# Mutating an antibody Fv against a Lactobacillus cysteine desulfurase

The target is cysteine desulfurase from an unclassified Lactobacillus, possibly a single domain of it.

Target sequence: MLKEVNTIKGDDKSYRVNKNIKRYSLTDVGFAKTKRGNFVMQRSLDPMDPYTAKKKLKIAIDGDLKLLDMSTTDASGLRAIDIFKNTGDKEAIEQYHFLINNLLDREILEIDE

Starting Fv, with heavy and light chains each numbered sequentially: VH: QVQLVQSGAEVKKPGESVKVSCKASGYTFTNDFMHWVRQAPGQGLEWMGWISLNNGKTQYNEKFKGRVTITADKSTSTAYMELSSLRSEDTAVYYCARQDNFQLYWGQGTTVTVSS VL: DIQMTQSPSSLSASVGDRVTITCKASQNIYNNLAWYQQKPGKAPKLLISSADLWHSGVPSRFSGSGSGTDFTLTISSLQPEDFATYFCQQSLKSPLTFGQGTKVEIK

All structures and outcomes here are computed, so statements about binding describe predicted interface quality and have not been tested by experiment.

## Light L96H

With the starting design as the template, light L96H in CDR-L3 leaves predicted binding about the same. Leucine rests against target Y51, and histidine does too. Either side chain seems an adequate neighbour for the tyrosine ring, and the template keeps leucine.

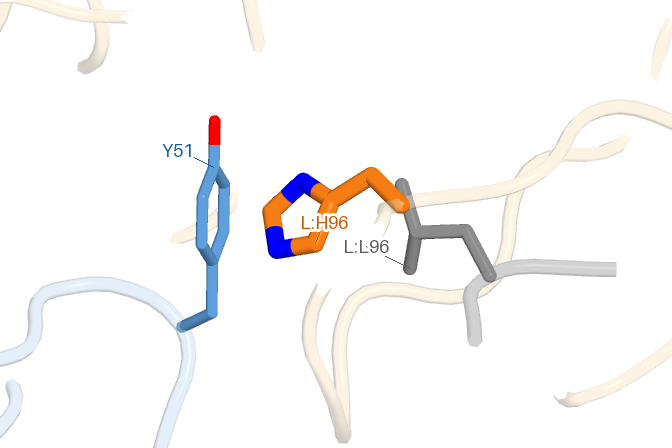
Light L96H beside target Y51, with the old side chain in gray, the new one in orange and the target in blue. Here and below, any dashes link polar atoms that lie close in one sampled model; a bond that most other predictions lack is treated as absent in the text.

## Light Y30W

Light Y30W, in CDR-L1, comes out level with the template in the prediction. The larger ring lies against target S76, just as tyrosine does, and finds no new partner. Elsewhere, heavy F29 gains contact with target R43 while heavy F33 loses target P47. The mutation is not kept.

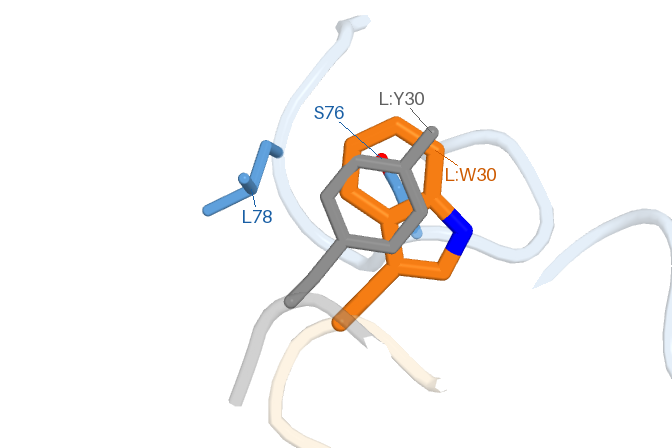
Light Y30W with target S76 and L78.

## Heavy F33L

The heavy F33L variant, in CDR-H1, is about as likely to bind as the template, by the model. Phenylalanine covers target P47 and P50, whereas leucine reaches only P50, and heavy Q99 stops packing against that proline. An aromatic ring appears dispensable in this arrangement, but F33 stays.

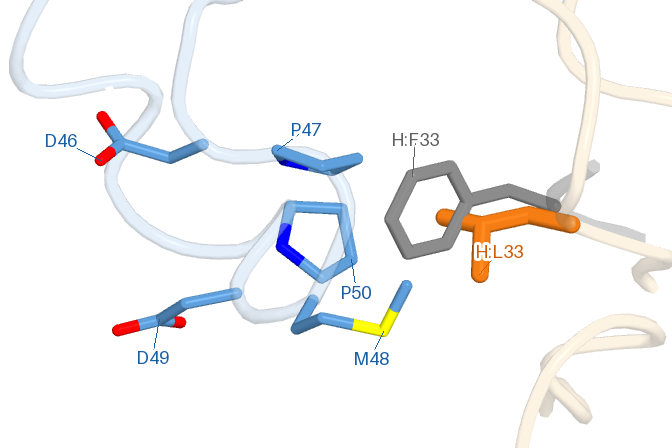
Heavy F33L with the target loop from D46 to P50.

## Light Y30T

Light Y30T makes no real difference to expected binding. Threonine keeps the tyrosine's contact with target S76, adds a hydrogen bond to its backbone and touches target L78, while heavy F33 loses target P47. The added contacts bring no evident benefit, and the template is unchanged.

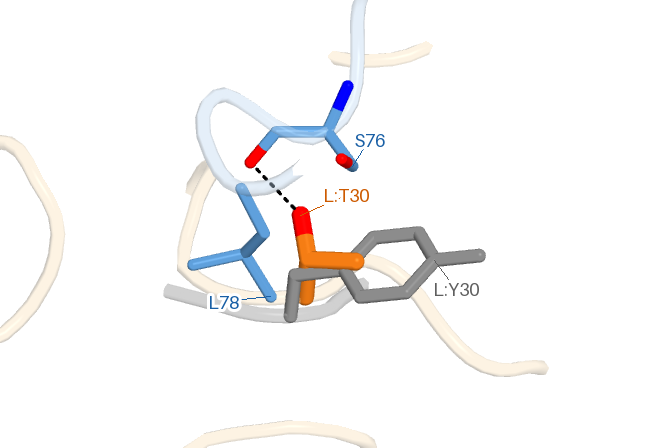
Light Y30T with target S76 and L78.

## Heavy D100L

Heavy D100L, in CDR-H3, is expected to give a stronger binder. Aspartate forms a salt bridge with target R43; leucine gives that up and settles against target V29 and G30. Heavy D32 takes over the bridge to R43, and heavy N101 now packs against target G30 and hydrogen-bonds to its backbone.

A plausible reading is that the binder gains nonpolar contact at the end of a target helix while the arginine still has a charged partner. This variant becomes the template.

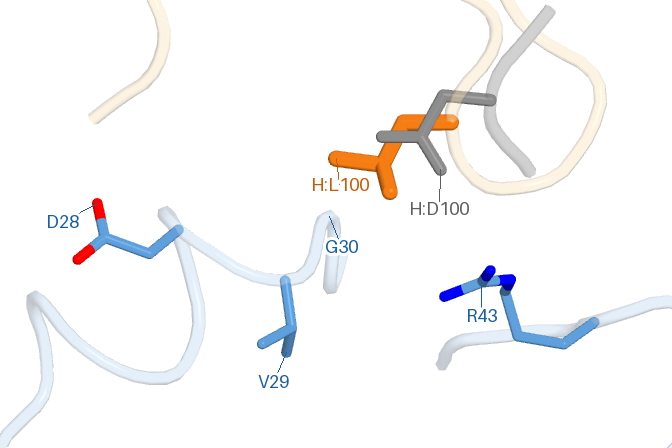
Heavy D100L with target D28, V29, G30 and R43.

## Heavy N101F

At the next CDR-H3 position, heavy N101F is neither ahead nor behind in the prediction. Asparagine hydrogen-bonds to the backbone of target V29 and G30 and lies against G30 and R43. Phenylalanine cannot make those bonds and only grazes target V29, R43 and N102. Heavy L100 also loses its packing, and heavy F102 its backbone hydrogen bond to target Y51. The contacts do not explain why this costs so little. N101 stays.

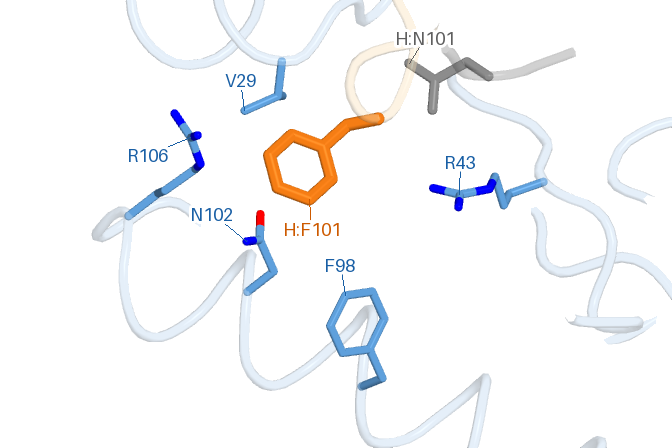
Heavy N101F, with the old binder laid onto the new pose, near target V29, R43, F98, N102 and R106.

## Heavy Q99E

Heavy Q99E, also in CDR-H3, leaves modelled binding essentially unchanged. Glutamine touches target P50 and Y51, while the similarly shaped but charged glutamate keeps only Y51. The backbone hydrogen bond from heavy F102 to target Y51 also goes. The charge seems tolerated, but it is not carried forward.

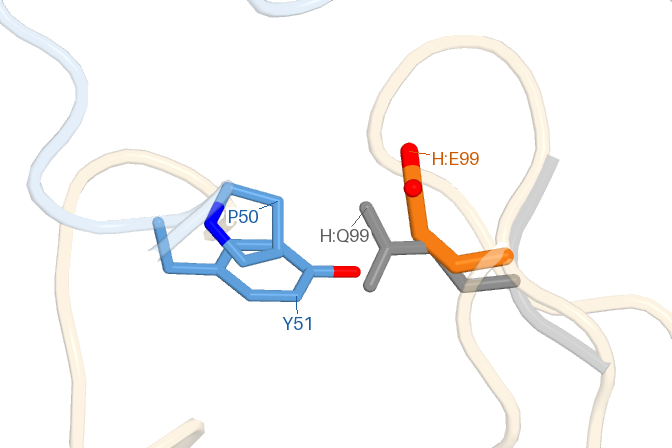
Heavy Q99E with target P50 and Y51.

## Heavy N101W

The heavy N101W variant is less likely to bind, by the model. Tryptophan keeps a hydrogen bond to the backbone of target V29, loses asparagine's hold on G30, and spreads over target V29, M41, R43, L99 and L103. Heavy N31 gains a backbone hydrogen bond to target R43, and heavy W50 meets target M48.

These richer contacts do not account for the setback, and neither does losing G30 alone, since phenylalanine loses it too. Perhaps the bulky indole fits only with strain. The template keeps asparagine.

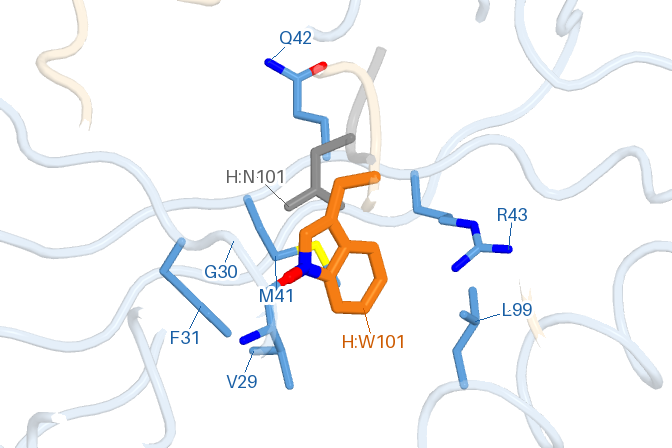
Heavy N101W with target V29, G30, F31, M41, Q42, R43 and L99.

## Light N31S

Light N31S, in CDR-L1, is expected to bind much like the template. Asparagine only brushes target S76, and the shorter serine has no consistent partner. Light W54 also loses its packing against target K33. Position 31 is probably too peripheral to matter much, and the mutation is dropped.

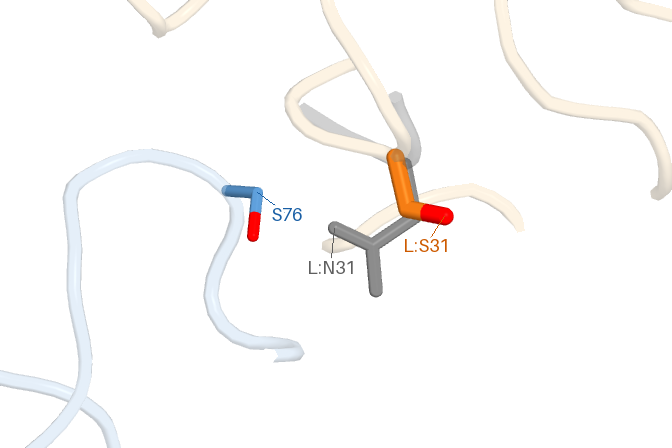
Light N31S near target S76.

## Heavy F33Y

Heavy F33Y ties with the template in the prediction. The ring stays on target P50 and the added hydroxyl bonds to the backbone of target P47, while light W54 stops packing against target K33. The new bond may only replace one with water. Phenylalanine is retained.

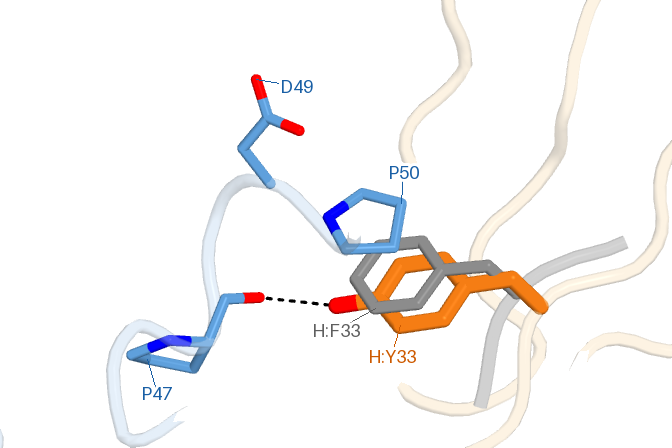
Heavy F33Y with target P47, D49 and P50.

## Heavy F33Q

Heavy F33Q is no more or less likely to bind, by the model. Glutamine leans on target P50 as phenylalanine does. So far, aromatic, aliphatic and polar side chains all supply this contact, which may be why they fare alike. The template stays as it is.

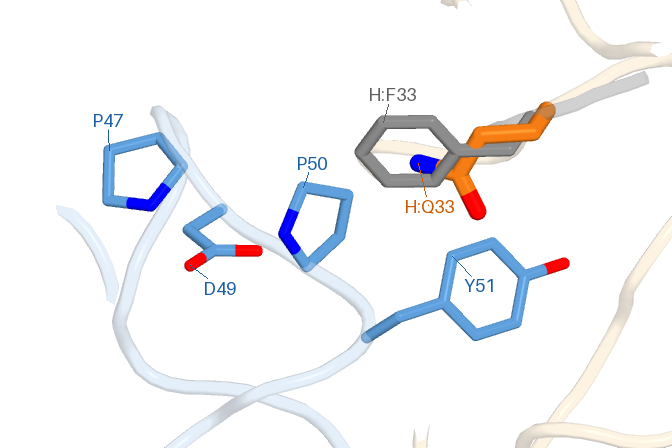
Heavy F33Q with target P47, D49, P50 and Y51.

## Heavy F29L

Predicted binding holds steady with heavy F29L in CDR-H1. Phenylalanine sits against target V29, R43 and N102, whereas leucine just skims N102 and R106. Hydrogen bonds from heavy F102 to target Y51 and from light S50 to target Q42 also disappear. The contacts leave the even outcome unexplained, and F29 is kept.

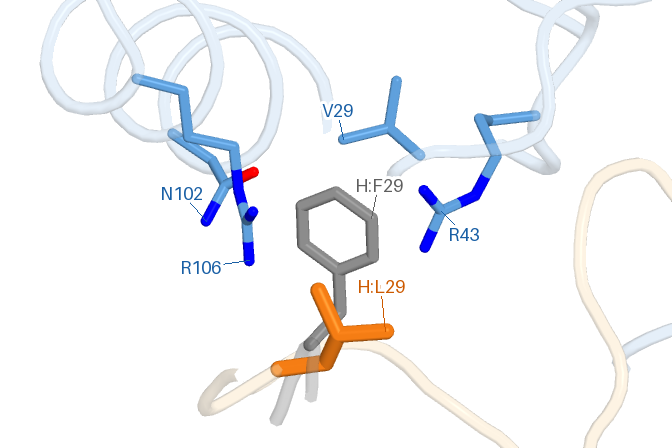
Heavy F29L with target V29, R43, N102 and R106.

## Heavy D32E

Heavy D32E, in CDR-H1, comes out about even in the prediction. Aspartate pairs with target R43, but the longer glutamate makes no lasting contact despite its equal charge, and light S50 loses its bond to target Q42. This suggests that the relocated salt bridge is not the main benefit of heavy D100L. D32 stays.

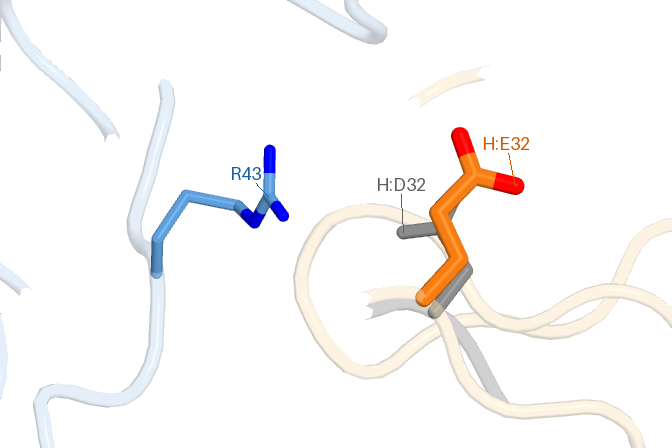
Heavy D32E with target R43.

## Light L92F

Light L92F, in CDR-L3, has little effect on expected binding. Leucine and phenylalanine both make only glancing contact with target Y51, T52 and A75, and light S50 loses its bond to target Q42. The loop apparently sits too loosely here to use a larger side chain. The template keeps leucine.

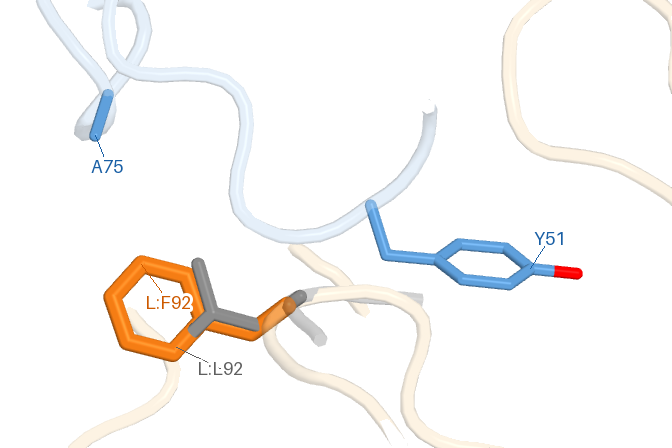
Light L92F with target Y51 and A75.

## Light S91I

Light S91I, in CDR-L3, comes out ahead in the prediction. Serine lies against target Y51; with isoleucine, the residue instead makes a backbone-to-backbone hydrogen bond with target T52. Heavy H35 moves from target Y51 to P50, heavy Q99 and F102 lose their links to Y51, and heavy F33 gains target M48 and D49.

Because the new bond uses main-chain atoms, the side chain probably acts indirectly, its branched bulk reseating the target loop between the heavy and light chains. The template now carries heavy D100L and light S91I.

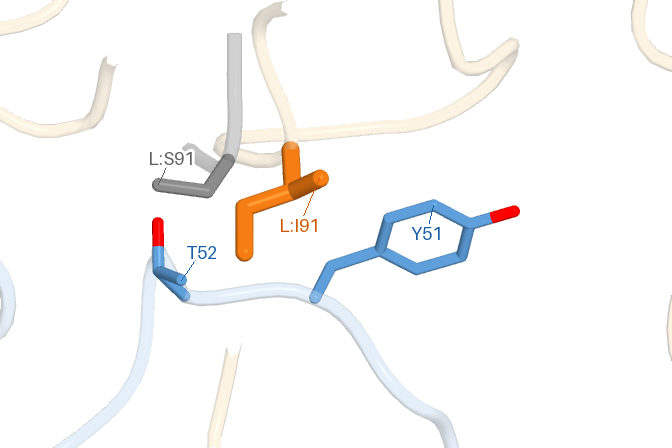
Light S91I with target Y51 and T52.

## Heavy Q59V

Heavy Q59V, in CDR-H2, is expected to give a weaker binder. In the current template, glutamine both touches target Y51 and hydrogen-bonds to it. Valine, short and nonpolar, makes no stable contact. Heavy W50 also loses its hydrogen bond to Y51, and heavy K57 its bond to the backbone of target M48.

Heavy H35 leaves target P50 and returns to Y51 along with heavy Q99, while light L53 picks up target K33. The target loop seems to slip toward its earlier seating, so glutamine may help hold the new one. Q59 stays.

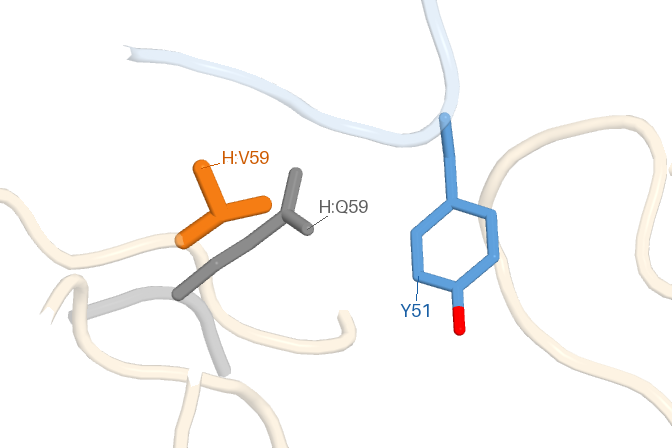
Heavy Q59V with target Y51.

## Heavy F33Y with light I91 present

On the current template, heavy F33Y falls behind in the prediction. Phenylalanine now spans target M48, D49 and P50, and tyrosine keeps only P50. As with heavy Q59V, heavy H35 shifts from target P50 to Y51, and the hydrogen bonds from heavy W50 and K57 are lost.

The same mutation is neutral before light S91I, which suggests that the reseated loop leaves less room for a hydroxyl. It is not adopted.

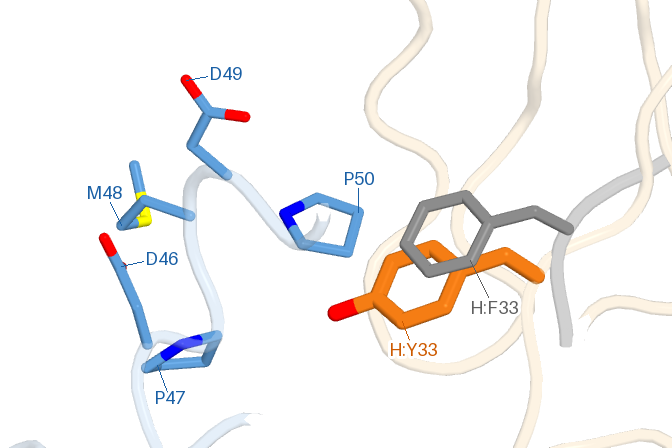
Heavy F33Y with target D46, P47, M48, D49 and P50.

## Light L92F with light I91 present

On the same template, light L92F is more likely to bind, by the model. Leucine already makes backbone hydrogen bonds with target T52 and A53 and rests on A53. Phenylalanine preserves all of this and also covers T52, which light N32 stops packing against. Light I91 gains target P50, light H55 gains target A32, and heavy N31 gains target P47.

The backbone pairing probably now holds position 92 close enough for a broad ring to be useful. The mutation is kept.

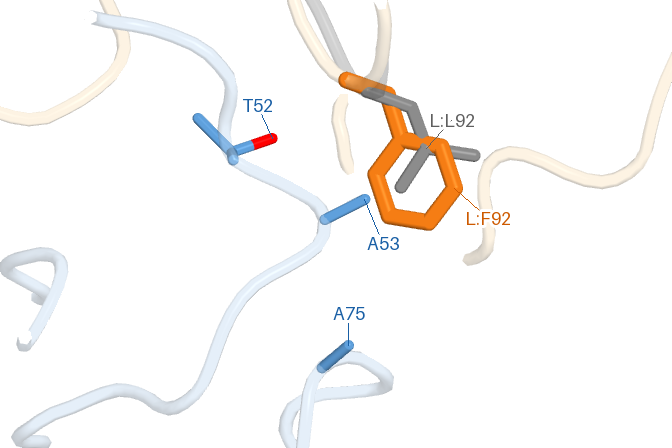
Light L92F with target T52, A53 and A75.

## Heavy D100L, light S91I and light L92F together

The best design combines these mutations. It comes out far ahead of the starting design in the prediction, and its interface is modelled with confidence.

Final sequence: VH: QVQLVQSGAEVKKPGESVKVSCKASGYTFTNDFMHWVRQAPGQGLEWMGWISLNNGKTQYNEKFKGRVTITADKSTSTAYMELSSLRSEDTAVYYCARQLNFQLYWGQGTTVTVSS VL: DIQMTQSPSSLSASVGDRVTITCKASQNIYNNLAWYQQKPGKAPKLLISSADLWHSGVPSRFSGSGSGTDFTLTISSLQPEDFATYFCQQIFKSPLTFGQGTKVEIK

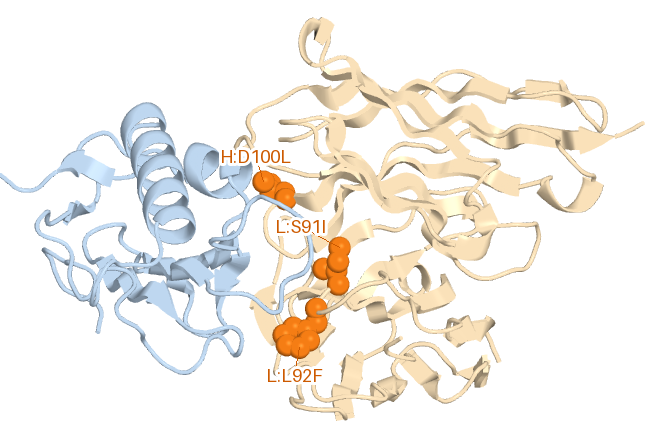
The whole final complex, with the target in pale blue, the binder in pale orange and the mutated side chains as orange spheres.

## What this target wants from a binder

The predictions favor a close grip on the target loop from M48 to A53. On the light chain, that means branched, nonpolar isoleucine at 91 and, once it is present, phenylalanine at 92, with both backbones bonded to the target's. On the heavy chain, it means phenylalanine at 33 over target M48 to P50, and a long, hydrogen-bonding side chain such as glutamine at 59 for target Y51. Heavy W50 and K57 complete this grip, though no variant tests them directly.

Near target V29 and G30, the predictions prefer leucine to aspartate at heavy 100, with compact, polar N101 beside it reaching the target backbone. Heavy F29 and F102 and light L53 and W54 supply further packing; of these only F29 is varied, and it tolerates leucine.

The changes to avoid, by the model, are tryptophan at heavy 101, valine at heavy 59 and, with light I91 in place, tyrosine at heavy 33. The substitutions tried at light 30, 31 and 96 and heavy 32 and 99 make little predicted difference. Extra contacts alone are a poor guide, and a neutral mutation can become helpful or harmful once the target loop sits differently.